We began with a 68-residue minibinder set against 5-hydroxyisourate hydrolase from the immigrans group, or possibly one domain of that enzyme. Every structure and outcome here came from a model's prediction, not from an experiment.

The target sequence: MNTRKLSTHVLETSTGKAAPNIKVTVYRLDEIQEWKAIRPGQTNADGRCLLLDHGEFPNGIYKLTFHVGAYFAAKNQTTLYPAIDIIAECNENQNYHIPLLLSPYGYTTYRGT

The starting design: GYARLVEILKQEVRGHKKLARMLRKDIRDNGGDNERVRQDTDLLAVVPALHKRFKAALPVAEALNRAQ

Here is the predicted structure of the unmutated complex.
Amino acid sequence: MNTRKLSTHVLETSTGKAAPNIKVTVYRLDEIQEWKAIRPGQTNADGRCLLLDHGEFPNGIYKLTFHVGAYFAAKNQTTLYPAIDIIAECNENQNYHIPLLLSPYGYTTYRGT
Amino acid sequence: GYARLVEILKQEVRGHKKLARMLRKDIRDNGGDNERVRQDTDLLAVVPALHKRFKAALPVAEALNRAQ
């Protein structure tokens, strides 16, 4: 029984606010070393997104692609980042929460619980 | 130039304070959701480290801007 989840939370450090409506695409590295798209996700009004739920989250190497360029473009802001990729190896039997602290000029990520 | 750097740093320093307030409010408002509270608490532990670094950088950037 696999009860673990993969989730994210996007917060814009330059404004001090959650970053809603950011498209997030999840990929898993397959056995021939190719990224296989699993499904799209999008941050909600609180900047949160549940990406994979129980039964959907086998062990492996995952890539989270945050489509932040479109987010900033909608706000008439320029950014260095058309997208931000975070690659993580998710082999522990526990939840993975990988937030993105975002500004137009830099970002921070780390593993939460 | 350094004027833009100063403005970026000021903006981030203000943003860190707002972010911390938002996270504390979310924890208060969602006390029955243990996973959400833990996620917010983890983030709230990170924000002071970012704030301290940006706040320390600001007077250096201001000095560089004046020397230009």

The binder met the target with two helices. The first lay along the target's L11 to G16 stretch and reached its Y105. The second brought charged side chains to the target's K5, D46 and R48, hydrogen-bonded to its T113, and rested nonpolar side chains against its L11, L101 and Y110. Each new design was built from the best design so far and compared with it.

## Design 1: positions 15 and 43

We changed G to N at position 15 and L to I at position 43. The glycine had grazed the target's T13 to G16, and the leucine had rested on its L11, L101 and Y110. Applied to the starting design, the pair disfavored predicted binding. N15 hydrogen-bonded to the target's S14 backbone, while I43 shifted toward its H9 and P99. Leaving L101 and Y110 may have cost something, but neither substitution was tested alone.

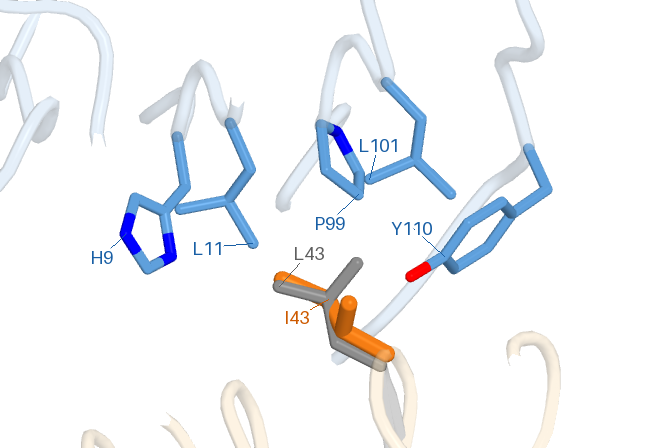
L to I at position 43 near the target's L11, L101 and Y110, with the old side chain gray, the new one orange and target residues blue. Dashes in these pictures mark polar contacts in a single prediction; the description keeps to bonds found in a majority of the models.

## Design 2: positions 15 and 39

Next came G to A at position 15 and Q to S at position 39. The glycine had sat lightly near the target's S14; the glutamine had hydrogen-bonded to its R48 and leaned on its H97. When we put these in, predicted affinity fell sharply. The model could not place the binder reliably, so there were no contacts to explain why.

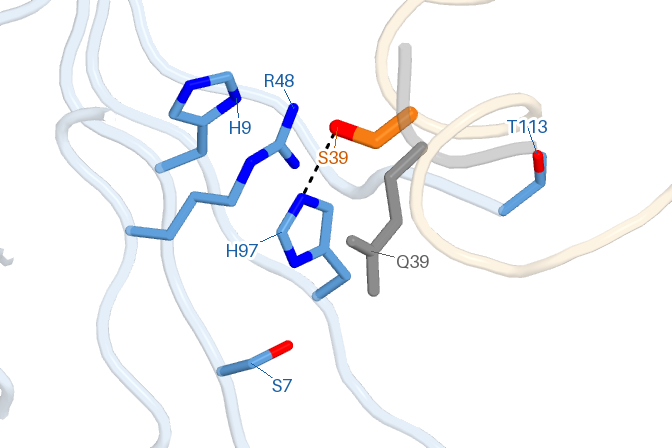
Q to S at position 39, with the target's H9, R48 and H97.

## Design 3: position 16

Here the substitution was H to L at position 16, where histidine had only brushed the target's T13. We tried it, and binding rose, per the model. L16 settled against T13, and the binder's L19 gained contact with the target's T13 and K17. Leucine probably suited threonine's methyl group better than a polar ring had. This became the best design so far.

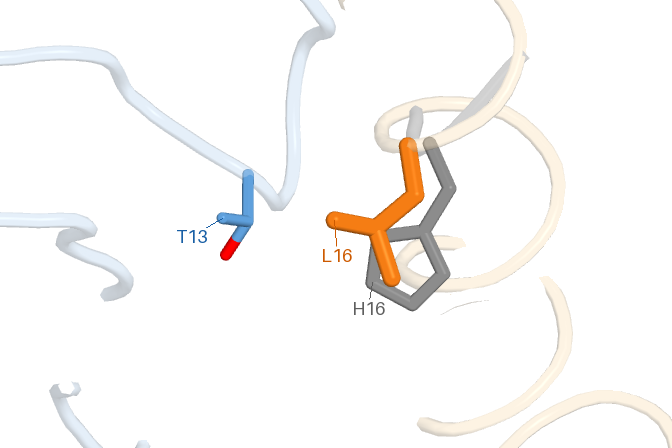
H to L at position 16, beside the target's T13.

## Design 4: positions 19 and 42

We changed L to S at position 19 and D to T at position 42. The leucine had covered the target's L11, T13, G16 and K17, and the aspartate had hydrogen-bonded to its T113. Carrying both, the binder was predicted to bind worse. T42 kept a bond to T113, but S19 hardly reached the target. Lost nonpolar coverage was a plausible cause, though not an isolated one.

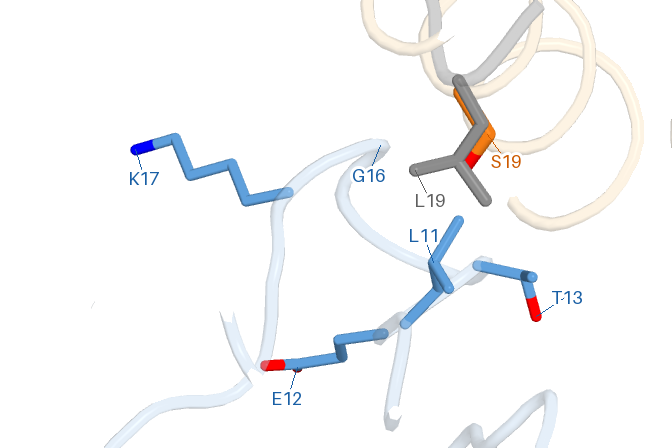
L to S at position 19, with the target's L11, T13, G16 and K17.

## Design 5: position 12

Then came E to F at position 12, where glutamate had hydrogen-bonded to the target's T13 and S103. With this change, binding was expected to be poorer. The ring lay against the target's T13, S14, S103 and Y105 but could not keep those bonds. Extra contact apparently did not replace polar pairing.

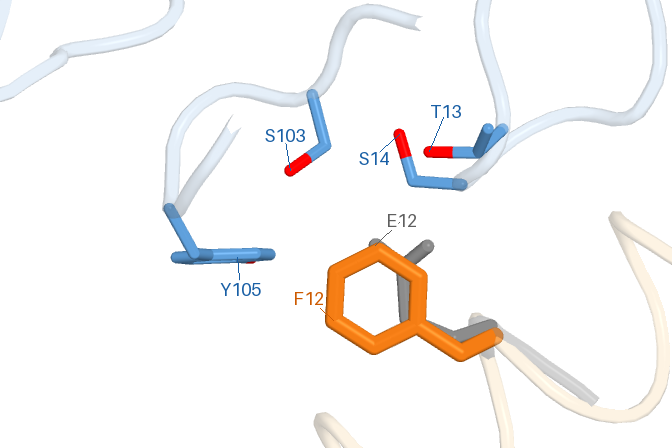
E to F at position 12, with the target's T13, S14, S103 and Y105.

## Design 6: positions 4 and 35

We changed R to Y at position 4 and E to W at position 35. The arginine had skimmed the target's Y105, and the glutamate had formed a salt bridge with its K5. The predicted binding outlook was negative. Y4 met Y105, and W35 lay on the target's K5, S7 and N95. Perhaps the lost salt bridge outweighed the aromatic contacts.

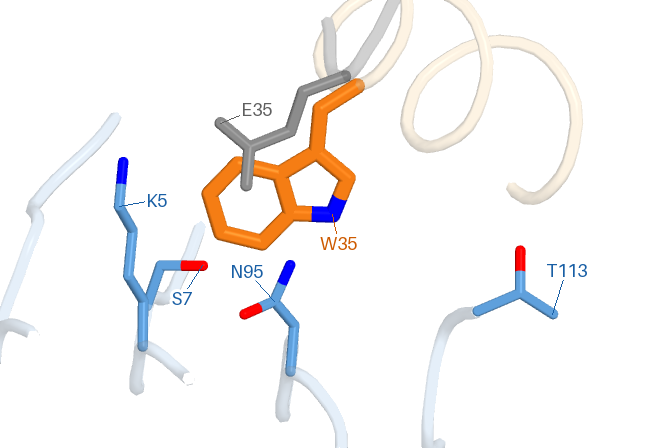
E to W at position 35, with the target's K5, S7 and N95.

## Design 7: position 39

Now take Q to L at position 39, where glutamine had touched the target's H97 and hydrogen-bonded to its R48. Applied to the best design so far, it was neutral for predicted binding. Leucine kept the H97 contact without the hydrogen bond, suggesting that bond was dispensable. We did not carry it forward.

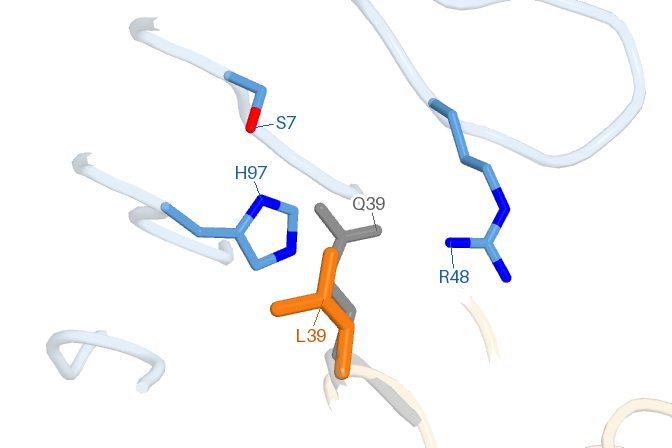
Q to L at position 39, with the target's R48 and H97.

## Design 8: positions 38 and 43

We changed R to D at position 38 and L to G at position 43. The arginine had grazed the target's T113; the leucine had rested on its L11 and Y110. When these went in, modelled affinity fell. D38 reached the target's R48, but the binder's E35 and R36 lost their salt bridges, and G43 scarcely met Y110. Either that rearrangement or the missing nonpolar side chain could have been responsible.

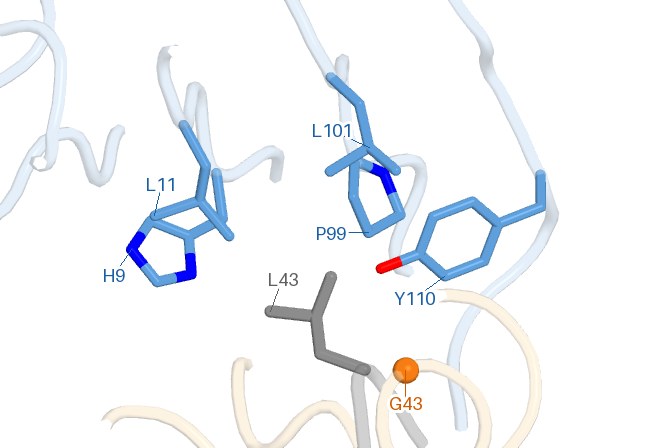
L to G at position 43, with the target's L11, L101 and Y110.

## Design 9: positions 40 and 42

This design had D to E at position 40 and D to W at position 42. These aspartates had paired with the target's R48 and T113, respectively. We tried the pair, and binding dropped, per the model. E40 kept its salt bridge, and W42 spread over the target's Y110, G112 and T113. However, the hydrogen bonds to T113 vanished, as did the bridge from the binder's D26 to R48, and either loss may have mattered.

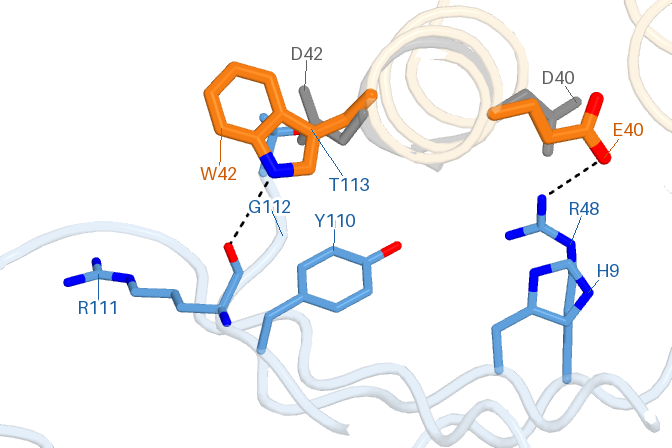
D to E at position 40 and D to W at position 42, with the target's R48, Y110 and T113.

## Design 10: position 40

Here we made D to Y at position 40, replacing a salt-bridge partner of the target's R48. Carrying it, the binder was predicted to bind far worse. Tyrosine touched the target's H9 and hydrogen-bonded to R48, but brought no charge, and the binder's D26 lost its bridge too. R48 seemed to need acidic partners.

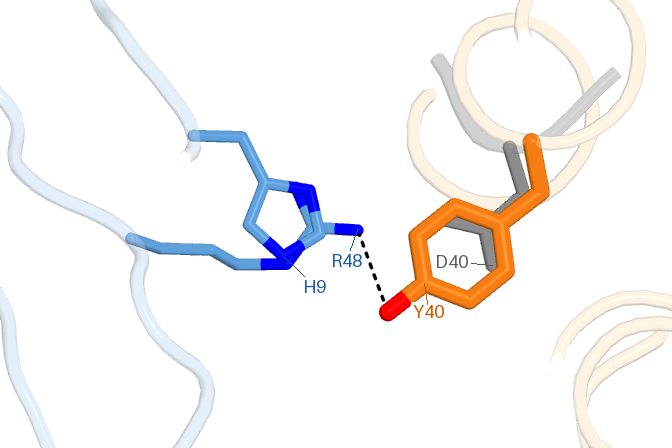
D to Y at position 40, with the target's H9 and R48.

## Design 11: position 18

Next was K to Q at position 18, where lysine had leaned on the target's G16. With this change, binding was expected to be comparable. Glutamine only skimmed the target's T15 and G16, so the lysine's contact probably contributed little. We kept the lysine.

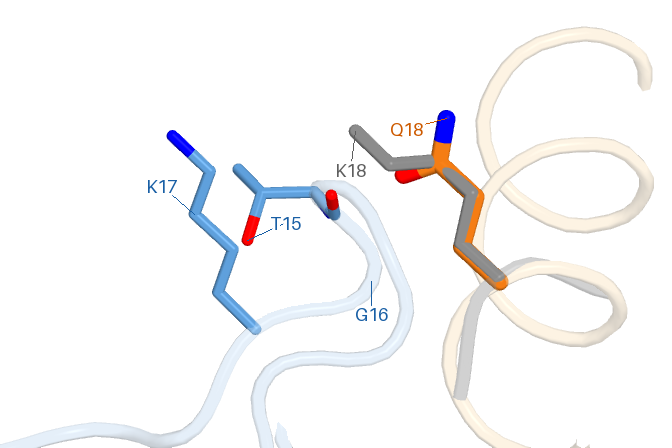
K to Q at position 18, with the target's T15, G16 and K17.

## Design 12: position 12

We made E to R at position 12, replacing the hydrogen-bond partner of the target's T13 and S103. The modelled binding outlook was negative. Arginine held S103 but let go of T13, and the binder's I8 left the target's Y105. Like phenylalanine, it lost the T13 bond, which suggested that glutamate's ability to bridge the hydroxyl groups mattered.

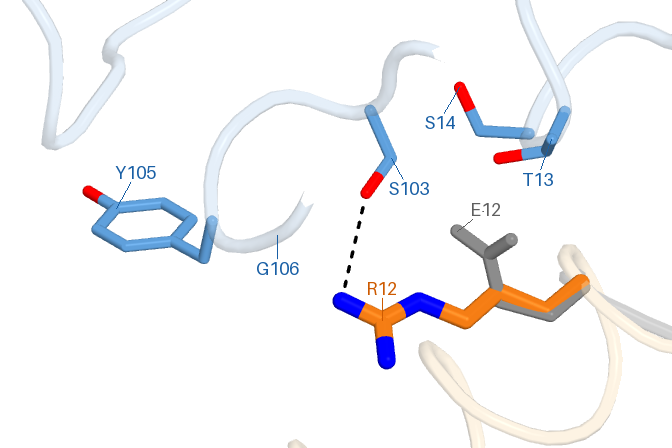
E to R at position 12, with the target's T13, S103 and Y105.

## Design 13: positions 22 and 36

We changed M to P at position 22 and R to Y at position 36. The methionine had brushed the target's L11 and A18; the arginine had formed a salt bridge with its D46 while lying beside its R48. Applied together, they disfavored predicted binding. P22 made no lasting contact, and Y36 touched only R48. The lost bridge was one suspect, and proline's tendency to disrupt helices another.

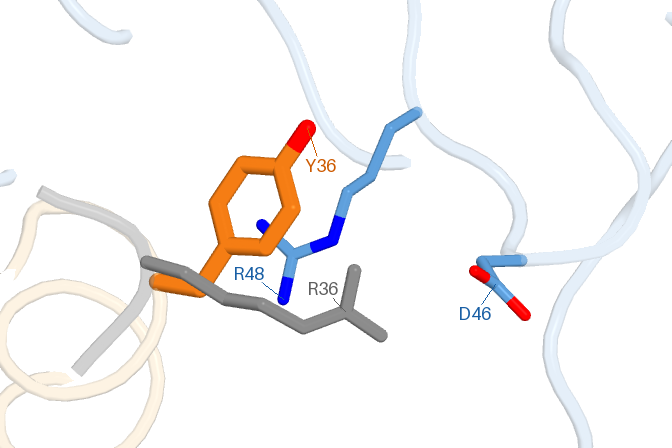
R to Y at position 36, with the target's D46 and R48.

## Design 14: position 36

Then came R to Y at position 36 alone, again replacing the partner of the target's D46. When we put it in, predicted affinity fell, so the proline was not needed for a decline. Tyrosine lay on the target's R48, but the D46 bridge was gone, along with the one from the binder's D26 to R48. Those pairings apparently outweighed any relief from separating two positive charges.

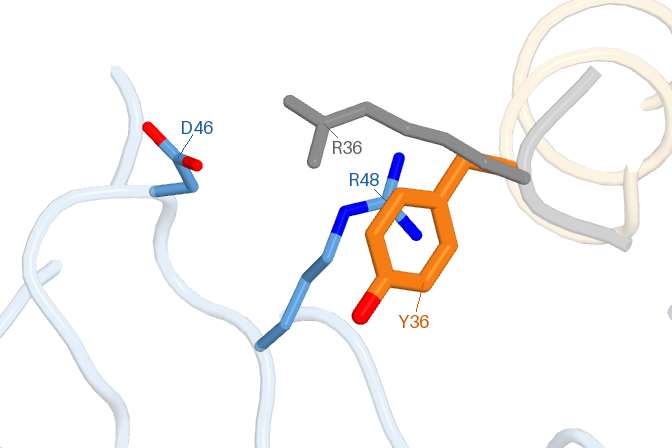
R to Y at position 36 as a single substitution, with the target's D46 and R48.

## Design 15: positions 39 and 43

We changed Q to D at position 39 and L to M at position 43. The glutamine had met the target's R48 and H97, and the leucine its L11 and Y110. We tried them together, and binding rose, per the model. D39 formed a salt bridge with R48 and hydrogen-bonded to the target's H9 and H97, while M43 lay across its H9, L11 and P99. An acid plausibly suited this arginine and histidine cluster, and flexible methionine the surface beside it, though the credit could not be divided. This became the best design so far.

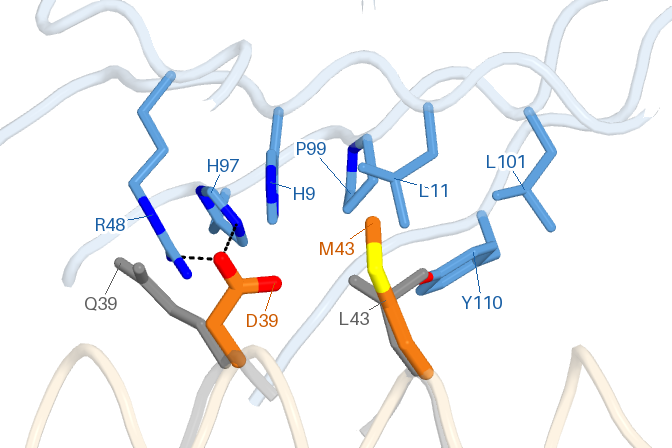
Q to D at position 39 and L to M at position 43, with the target's H9, L11, R48, H97 and P99.

## Design 16: positions 35 and 39

This design had E to I at position 35 and D to P at position 39. The glutamate had paired with the target's K5, and the aspartate with its H9, R48 and H97. Carrying both, the binder was predicted to bind far worse. I35 lost touch with the target, and P39 merely rested on H97. The lost charge pairs and a proline within the helix were all plausible causes.

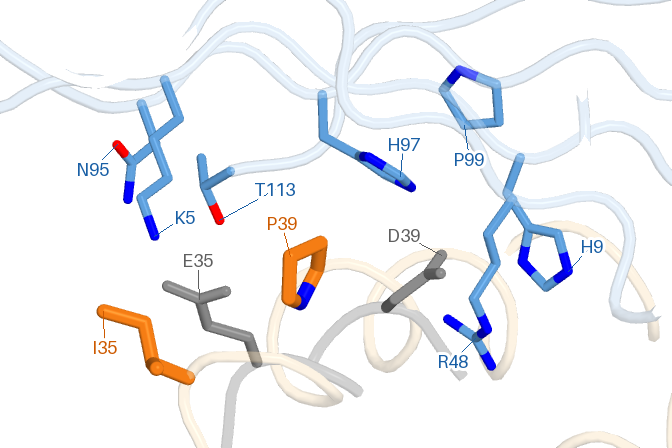
E to I at position 35 and D to P at position 39, with the target's K5, H9, R48 and H97.

## Design 17: position 1

Next came G to S at position 1, a loop residue with no lasting target contact. With this change, binding was expected to be comparable. Serine also stayed clear of the target, which probably explained the indifference. We kept the glycine.

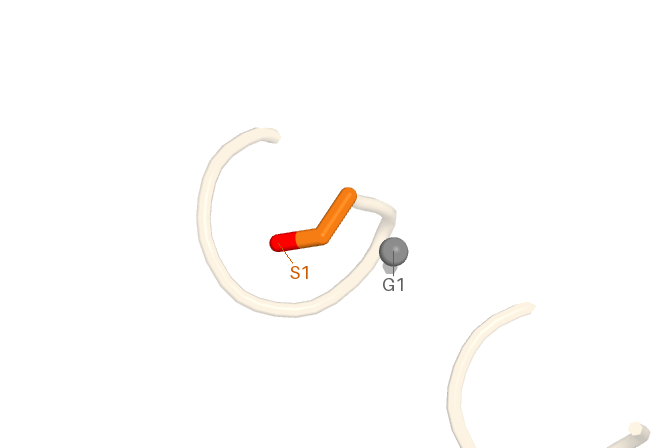
G to S at position 1, with no target residue near enough to draw.

## Design 18: positions 34 and 48

We changed N to G at position 34 and P to L at position 48, both in the second helix and neither in regular touch with the target. The predicted binding outlook was positive. The new residues also stayed off the target, yet the binder's M43 gained the target's L101 and Y110, and the binder's Q11 hydrogen-bonded to the target's S14 backbone. Removing proline may have let the helix settle, but the effect looked indirect and neither substitution was isolated. This became the best design so far.

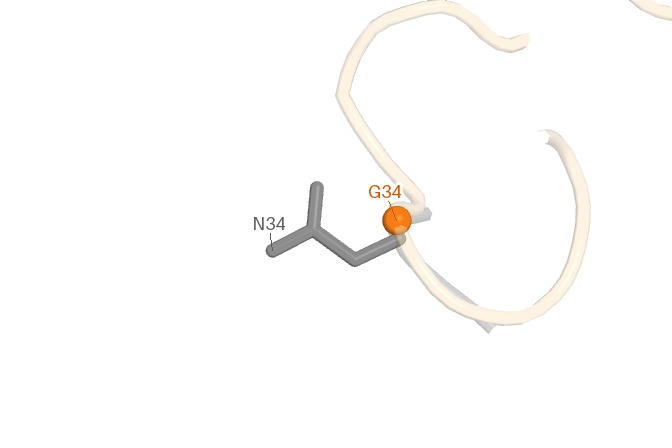
N to G at position 34, with no target residue near enough to draw.

## Design 19: positions 16 and 35

We changed L to E at position 16 and E to S at position 35. The leucine had rested on the target's T13, and the glutamate had paired with its K5. Applied to the best design so far, the pair disfavored predicted binding. E16 only grazed T13, S35 fell out of contact, and the binder's Q11 released the target's S14. Either substitution could have caused the decline.

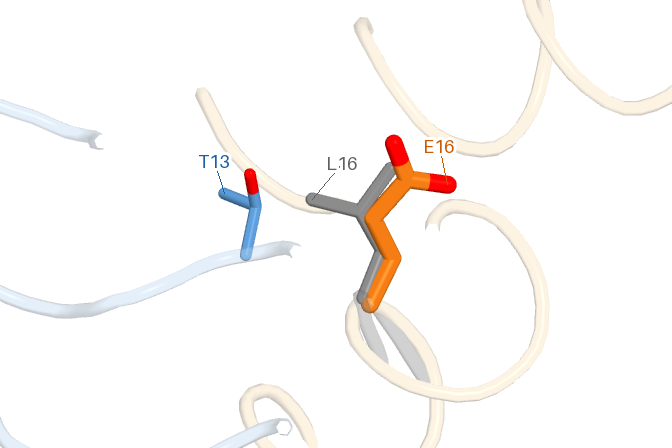
L to E at position 16, beside the target's T13.

## What this target wanted

The best overall was design 18: GYARLVEILKQEVRGLKKLARMLRKDIRDNGGDGERVRDDTDMLAVVLALHKRFKAALPVAEALNRAQ

It carried H to L at position 16, N to G at position 34, Q to D at position 39, L to M at position 43 and P to L at position 48. Its predicted binding was far better than the starting design's, and the model was confident in its interface.

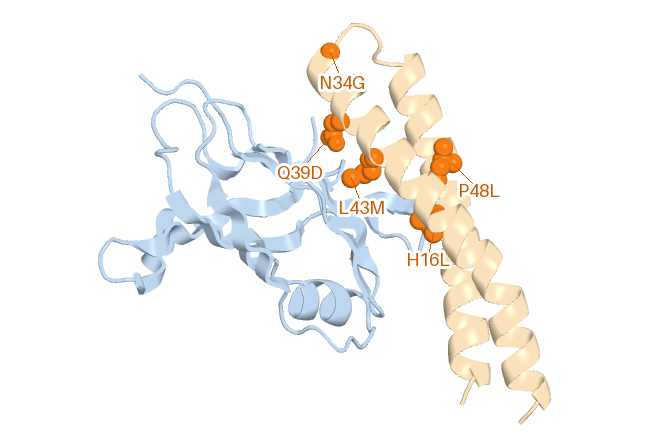
The whole final complex, with the target pale blue, the binder pale orange and side chains that differ from the start as orange spheres.

On the first helix, the predictions favored glutamate at position 12 for the target's T13 and S103, and leucine at position 16 against T13. Leucine at position 19 covered the target's L11 to K17 stretch, although it was never changed alone.

On the second helix, they favored matched charges: an acid at position 40 for the target's R48, supported by the first helix's D26, and arginine at position 36 for the target's D46. With less certainty, since these changed only in pairs, they favored aspartate at position 39 for the target's H9, R48 and H97, glutamate at position 35 for its K5, aspartate at position 42 for its T113, and methionine at position 43 for its nonpolar patch of L11, P99, L101 and Y110.

The predictions disfavored trading these charged side chains for aromatic rings, even when the rings found new contacts. Designs that shrank position 19 or 43 or added a helical proline also fared worse, though always alongside another substitution. Positions 1 and 18 tolerated the changes tried.